# Substitutions in a minibinder against a DUF4942 domain-containing protein

Target, a DUF4942 domain-containing protein from Gammaproteobacteria: MIIEQFINEKITQIRAYITAVINHSLHYTELDKFVENTMAEWTLLQVSDETPNNARERVFWHIMHELSLHSANELDYDLYLKSEISTCLEFFSGTGSYPIDCIGWRPIP

Starting binder: QAFDLFAAAAEAKRLGKLPEARLFLRELKRFLAEARARGEPVEPSSLSPEEFEEIARRFRRAVYEN

Predicted complex (target, then binder):
Amino acid sequence: MIIEQFINEKITQIRAYITAVINHSLHYTELDKFVENTMAEWTLLQVSDETPNNARERVFWHIMHELSLHSANELDYDLYLKSEISTCLEFFSGTGSYPIDCIGWRPIP
Amino acid sequence: QAFDLFAAAAEAKRLGKLPEARLFLRELKRFLAEARARGEPVEPSSLSPEEFEEIARRFRRAVYEN
């Protein structure tokens, strides 16, 4: 319940942030901040639950993994990253497939 | 799950080893894609402690030993 609510809220927010950065209506540093803040909020939840996650959560964490190792400004010039992230957004909208290379690992401190 | 990729990313940033960590991420994505194409379960609840330790060992090799 708490995890599901957190993930659904963050999916809605990250979709908006990524779309805005790709469309150049938001500076990429705002997405970088969102990623950092989201991880901080997740850590404060102190989740130790090992219950199975669902595909939406796994795709969310996949995006977070990618954006943790890449800066959001790379969405402007790294075509593979942009394509990968866009595929994830299509999954959230219901028009795309689950990424076969998804690293959907829930961070557990 | 013994391996936390976000903590690993933060450590790689601190060490100036992001290119090595990105290469590891690419290899991990390939591993997961190949396992899924074979129909093998690779979600966290399906991986053994030995599998997690091997992933952690490969990360350490990529970040600390290059």

All structures and binding effects here are model predictions, and experiments might show otherwise.

## Step 1. K29R and F52M

Binder K29, in helix 2, forms salt bridges with target E66 and E84 and touches H62, D101 and I103; F52, in helix 3, has no lasting contact. Following K29R and F52M, the complex shows improved predicted binding, and both are carried forward.

R29 keeps the salt bridges, adds another with target D101, and hydrogen-bonds to Y80 and the D101 backbone. M52 reaches target W105. Arginine's broad guanidinium group probably suits this acidic cluster, although either substitution could account for the gain.

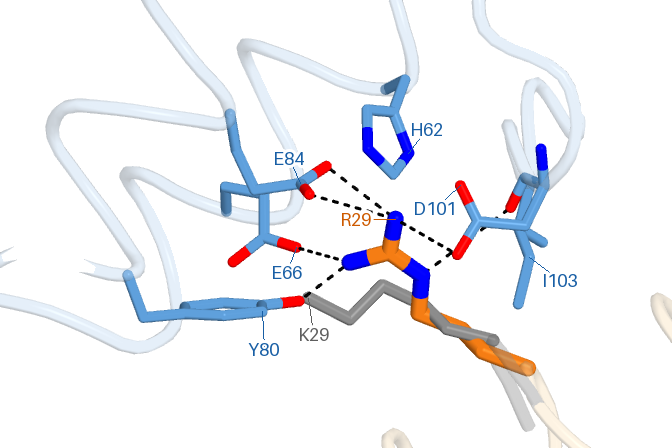
K29R among target E66, Y80, E84 and D101, with the old side chain gray, the new one orange and target residues blue. The close-ups each come from a single predicted structure, whose polar contacts are dashed; the discussion ignores those that don't recur across predictions.

## Step 2. R29Y and L47W

Binder R29 engages the acidic cluster, and loop residue L47 rests against target W105. Relative to the parent sequence, R29Y with L47W is predicted to strongly disfavor complex formation, and the pair is dropped.

No reliable binding mode emerges. Tyrosine cannot form salt bridges, and tryptophan may crowd target W105.

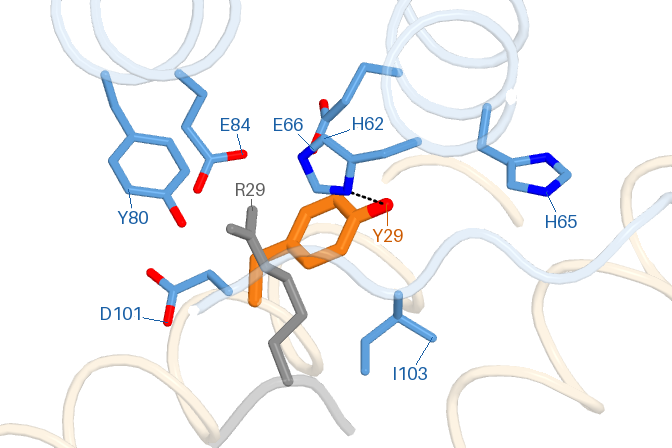
R29Y near target E66, Y80, E84 and D101.

## Step 3. D4E and M52L

Binder D4, in the N-terminal loop, touches target I108 and hydrogen-bonds to its backbone; M52 contacts target W105. Together, D4E and M52L push predicted binding sharply downward and are discarded.

The model cannot place this variant with confidence. Both substitutions are conservative, and the known contacts do not explain so large an effect.

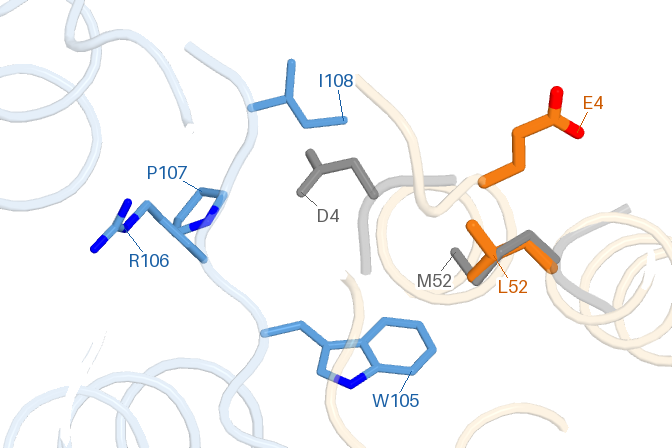
D4E and M52L overlaid on the parent pose, near target W105 and I108.

## Step 4. R22W and L25Y

In helix 2, binder R22 pairs with target E74, hydrogen-bonds to the L69 backbone and lies against L69 and H70. Binder L25 touches target H65 and L69. Predicted affinity with R22W and L25Y is severely compromised, so the parent sequence stands.

The docking is uncertain. Losing the charge pair while forcing large rings around target L69 is a plausible cause.

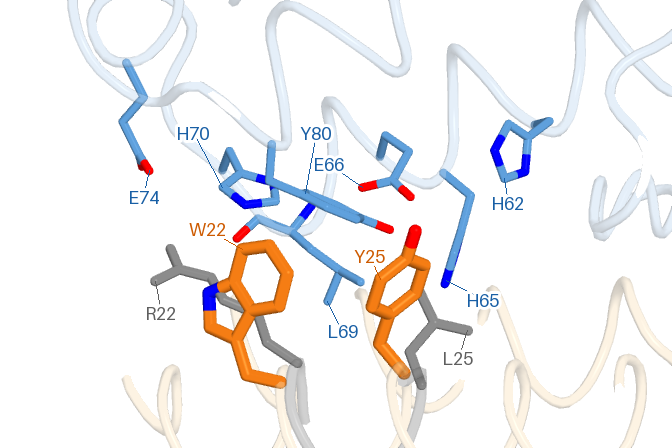
R22W and L25Y overlaid on the parent pose, near target H65, L69, H70 and E74.

## Step 5. A2R and S45A

Binder A2 grazes target I108, while S45 makes no persistent contact; both lie in loops. After A2R and S45A, the modelled complex shows improved binding, and this variant becomes the parent sequence.

R2 forms a salt bridge with target E50 and lies along I108, and the A45 backbone hydrogen-bonds to E50. Engaging this acidic edge may supply the benefit, though the contributions are not separated.

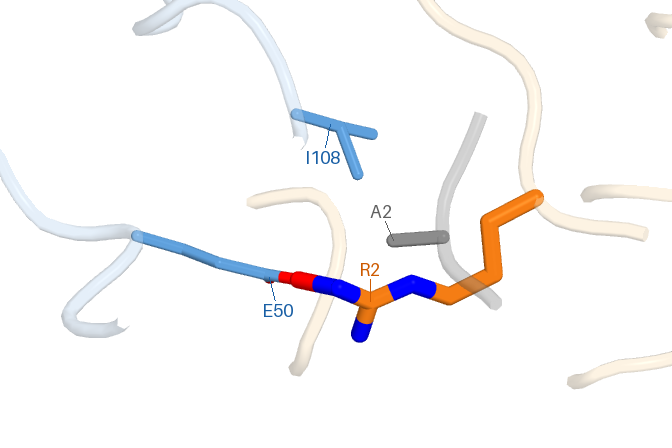
A2R beside target E50 and I108.

## Step 6. L18I, A35R and P41G

Binder L18, in helix 2, contacts target L69; A35 in the same helix and loop residue P41 have no stable partners. Against the parent sequence, L18I, A35R and P41G are predicted to favor complex formation, and all are retained.

I18 still meets target L69, while R35 and G41 remain unengaged. Elsewhere, binder R2 switches from target E50 to D49, and binder K13 bonds to the target S68 backbone. The substituted residues' own contacts offer no clear explanation.

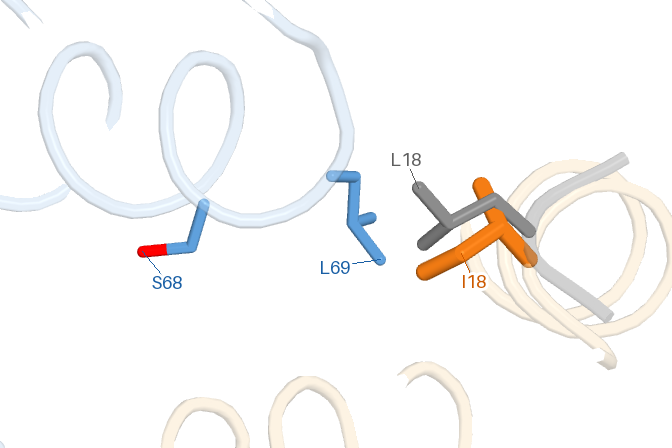
L18I beside target S68 and L69.

## Step 7. F6L and L32Q

Binder F6, in helix 1, sits among target M39, W61, M64, H65 and P107. Binder L32, in helix 2, covers target I103 and W105. F6L and L32Q move predicted binding downward and are not kept.

L6 retains the same neighbors with a smaller side chain. Q32 hydrogen-bonds to the backbone of target D101 and C102 but loses W105. The new polar bonds may not repay the reduced hydrophobic burial.

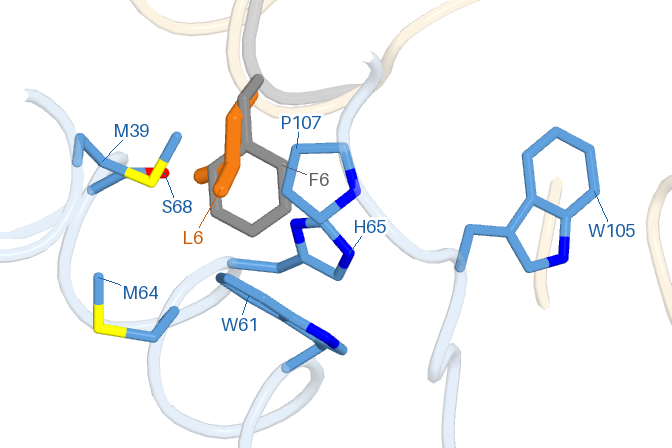
F6L among target M39, W61, M64, H65 and P107.

## Step 8. R29W and E43I

Binder R29 bridges target E66 and E84, and loop residue E43 pairs with target R58. With R29W and E43I, computed affinity is heavily compromised, and the variant is set aside.

No dependable complex is obtained. Both substitutions remove salt bridges, and, as in step 2, an aromatic ring probably suits the acidic cluster poorly.

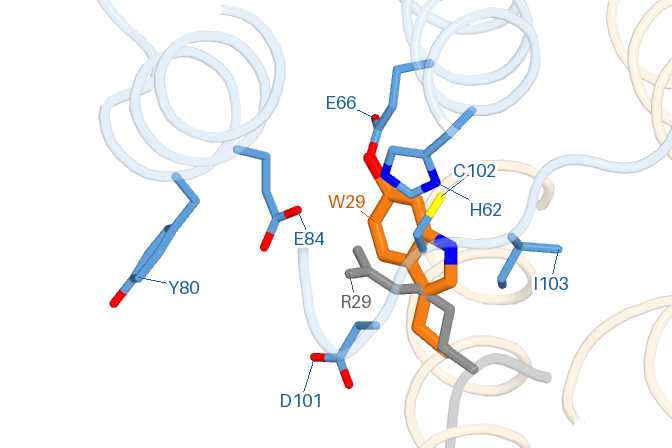
R29W near target E66, Y80, E84 and D101.

## Step 9. F6W and F59Y

Binder F6 occupies the site around target M39 and M64, whereas F59, in helix 3, has no regular target contact. Following F6W and F59Y, the complex shows improved binding in the model, and both enter the parent sequence.

W6 keeps target M39, M64 and P107 and trades W61 and H65 for V35 and S68. Y59 stays off the interface. The larger indole likely fills this hydrophobic site better, though an indirect effect of Y59 remains possible.

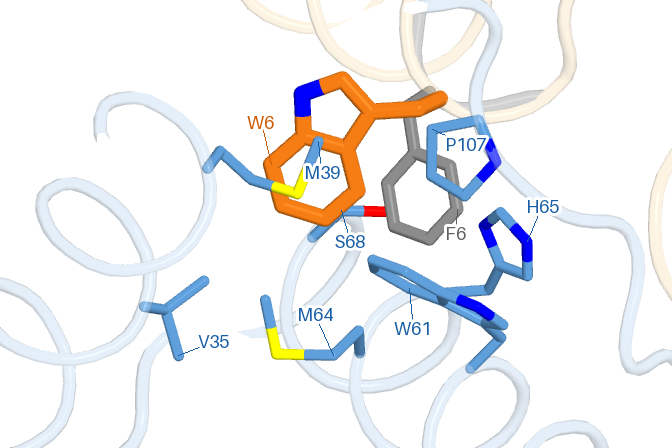
F6W among target V35, M39, M64, S68 and P107.

## Step 10. R26P, A33F and R36A

Along helix 2, binder R26 touches target Y80, A33 brushes D101, and R36 pairs with D101 while contacting I100 and bonding to its backbone. Compared with the parent sequence, R26P, A33F and R36A are expected to strongly disfavor association and are rejected.

The binder's placement becomes unreliable. Proline may disrupt the helix, phenylalanine may crowd target D101, and alanine cannot replace arginine's polar bonds.

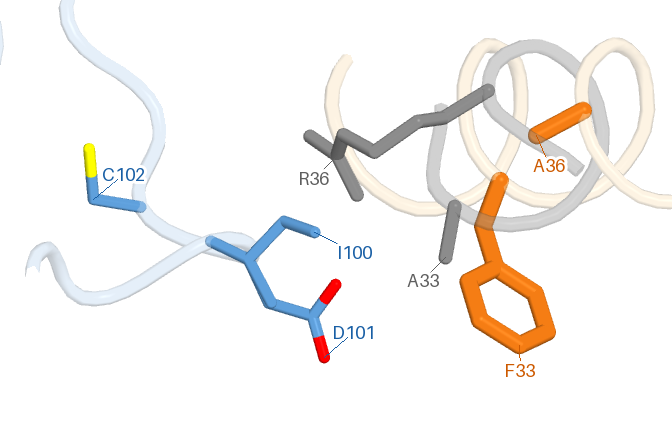
R36A and A33F overlaid on the parent pose, near target I100, D101 and C102.

## Step 11. R22F and A33E

Binder R22 links target L69, H70 and E74, and A33 lies at the edge of target D101. R22F and A33E drive predicted binding steeply downward, leaving the parent sequence in place.

No convincing pose is found. As in step 4, an aromatic residue forfeits the salt bridge to target E74; the added glutamate may also repel D101.

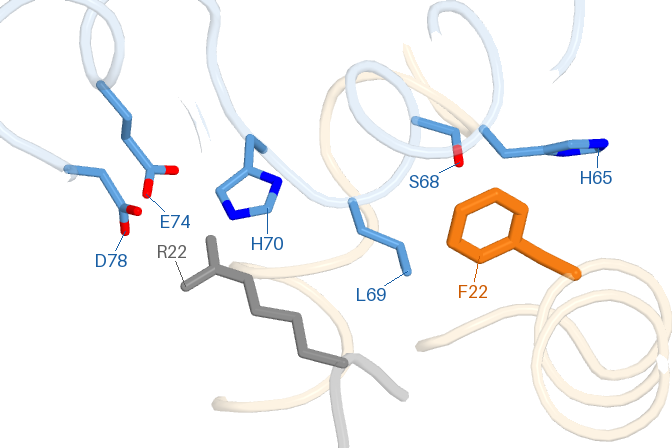
R22F overlaid on the parent pose, near target L69, H70 and E74.

## Step 12. R29I and L32S

Binder R29 sits in the acidic cluster and shares target I103 with L32, which also touches target W105. Predicted affinity for R29I with L32S is greatly compromised, and neither is adopted.

The model settles on no trustworthy arrangement. The pair appears to invert the required chemistry, putting a nonpolar group among carboxylates and a small polar one against hydrophobic residues.

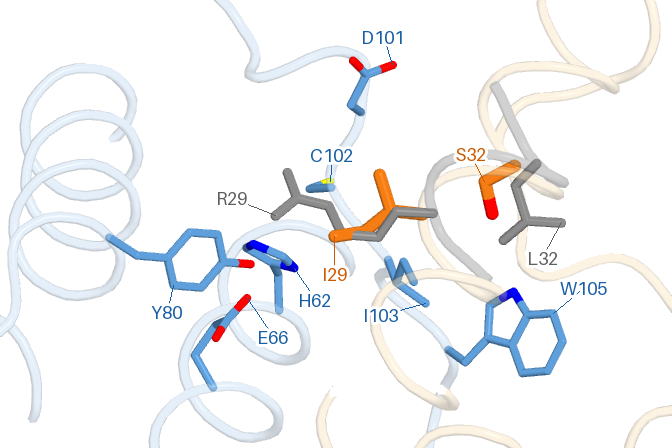
R29I and L32S overlaid on the parent pose, near target E66, D101, I103 and W105.

## Step 13. R36E and E43S

Binder R36 holds target I100 and D101, and E43 now hydrogen-bonds to target N53. With R36E and E43S, the complex shows impaired predicted binding, so the parent sequence is unchanged.

E36 only skims target I100, and S43 lightly meets T51 and W105. The polar bonds of both old residues vanish, and charge reversal near target D101 probably adds repulsion.

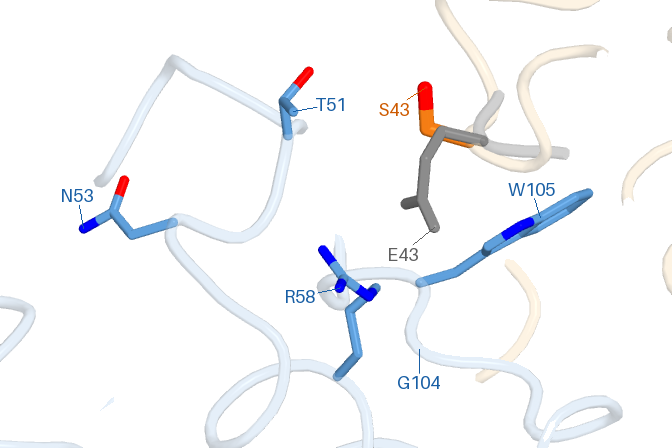
E43S near target T51, N53 and W105.

## Step 14. L5F and K13M

In helix 1, binder L5 leans on target H65, and K13 hydrogen-bonds to the target S68 backbone. Relative to the parent sequence, L5F and K13M greatly disfavor complex formation in the model and are abandoned.

The binding geometry is unresolved. Methionine lacks lysine's hydrogen-bond donor, and phenylalanine may fit poorly against target H65.

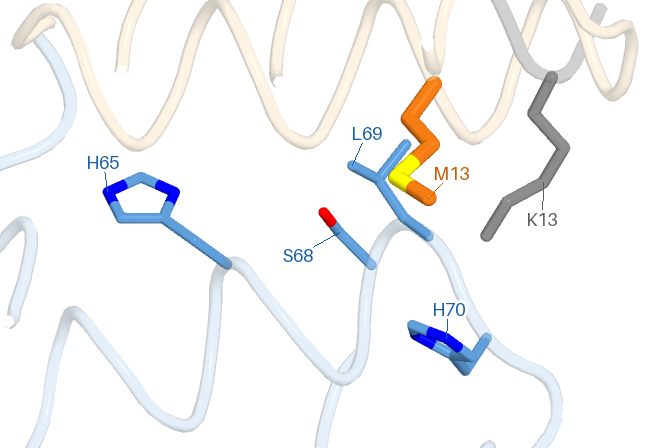
K13M overlaid on the parent pose, near target S68 and L69.

## Step 15. D4K and K13L

Binder D4 and K13 bond to the target backbone at I108 and S68, respectively. D4K and K13L send predicted binding far downward and are not carried forward.

The prediction yields no credible docking. Leucine cannot donate the lysine's hydrogen bond, nor can lysine mimic a carboxylate, so both anchors may be lost.

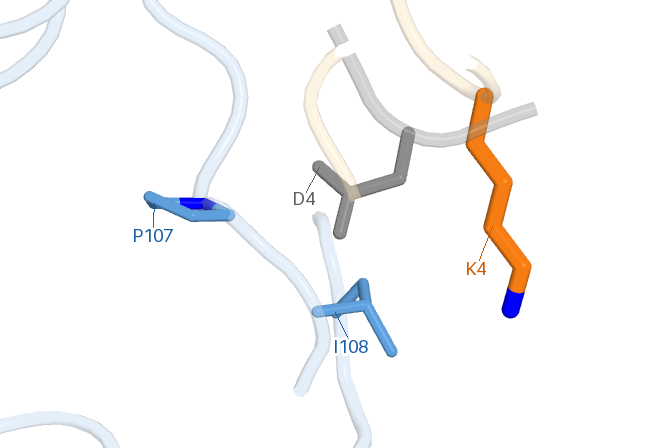
D4K near target P107 and I108.

## Step 16. R2K and D4A

Binder R2 pairs with target D49, and D4 holds target I108. Modelled affinity for R2K with D4A is compromised, and the parent sequence is retained.

K2 pairs with target E50 instead, while A4 keeps only marginal contact with I108. Since a salt bridge survives, the missing backbone bond may matter more, although binder E43 also loses its bond to target N53.

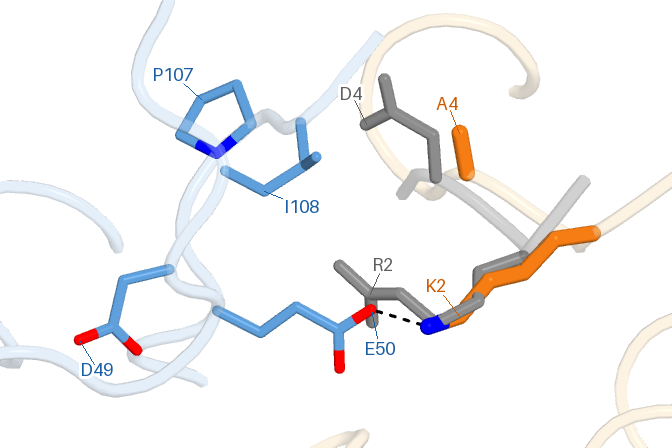
D4A and R2K near target D49, E50 and I108.

## Step 17. A9L, R29Q and R36E

Binder A9, in helix 1, touches target L69, while R29 and R36 engage target E66, E84 and D101 between them. Following A9L, R29Q and R36E, the complex shows greatly impaired predicted binding, and the set is discarded.

L9 adds target H65, but Q29 retains only I103 and E36 disengages. Binder K13 and R22 also lose their bonds to the target backbone. Removing positive charge from the acidic face is a likely cause, and the bulkier L9 may displace neighboring anchors.

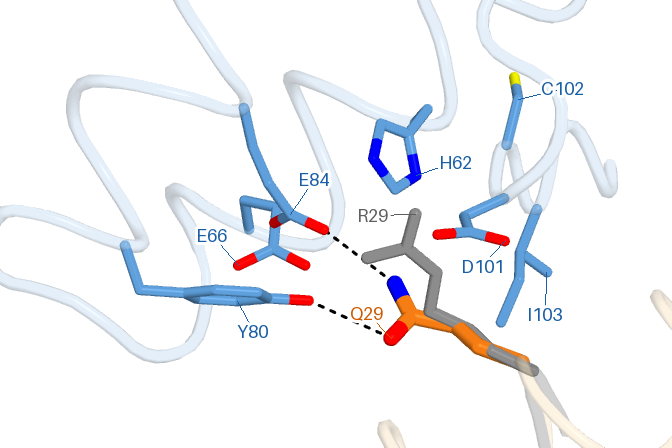
R29Q among target E66, E84, D101 and I103.

## Step 18. L5M and R36I

Binder L5 contacts target H65, and R36 secures target I100 and D101. Against the parent sequence, L5M and R36I are predicted to strongly disfavor complex formation and are dropped.

The binder shifts position. M5 forms a backbone hydrogen bond with target H65 and reaches G104 and W105, while I36 moves to I103. These contacts apparently fail to offset losing arginine's bonds and the hold of binder D4 on target I108.

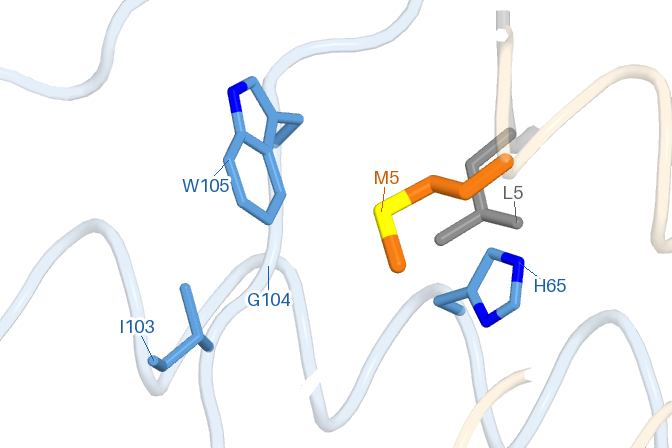
L5M near target H65, G104 and W105.

## The final design and the target's preferences

The best design comes from step 9 and carries A2R, F6W, L18I, K29R, A35R, P41G, S45A, F52M and F59Y. It has a confidently modelled interface and is predicted to bind far better than the starting binder.

Final binder: QRFDLWAAAAEAKRLGKIPEARLFLRELRRFLAERRARGEGVEPASLSPEEMEEIARRYRRAVYEN

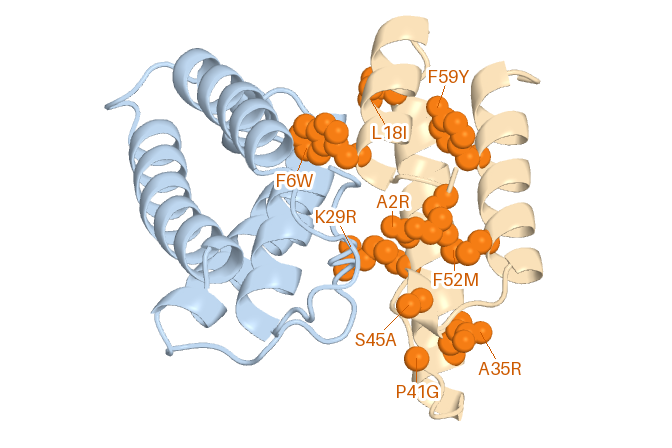
The final complex, with the target pale blue, the binder pale orange and side chains differing from the start as orange spheres.

Because substitutions came in groups, preferences at single positions are inferences. The predictions favor arginines along binder helix 2: R22 facing target E74, R29 amid E66, E84 and D101, and R36 at I100 and D101. Binder R2 extends this charge pairing to target D49.

They also favor a large aromatic at binder position 6, against target V35, M39, M64 and P107. Aliphatic side chains suit the other hydrophobic patches: binder A9, I18 and L25 around target L69, and L28, L32, L47 and M52 across I103 and W105. Binder D4 and K13 supply hydrogen bonds to the target backbone at I108 and S68.

Predicted binding falls in every variant with a neutral or acidic replacement at binder position 22, 29 or 36, a polar residue at 32, or any change to D4 or K13, so these are the substitutions to avoid.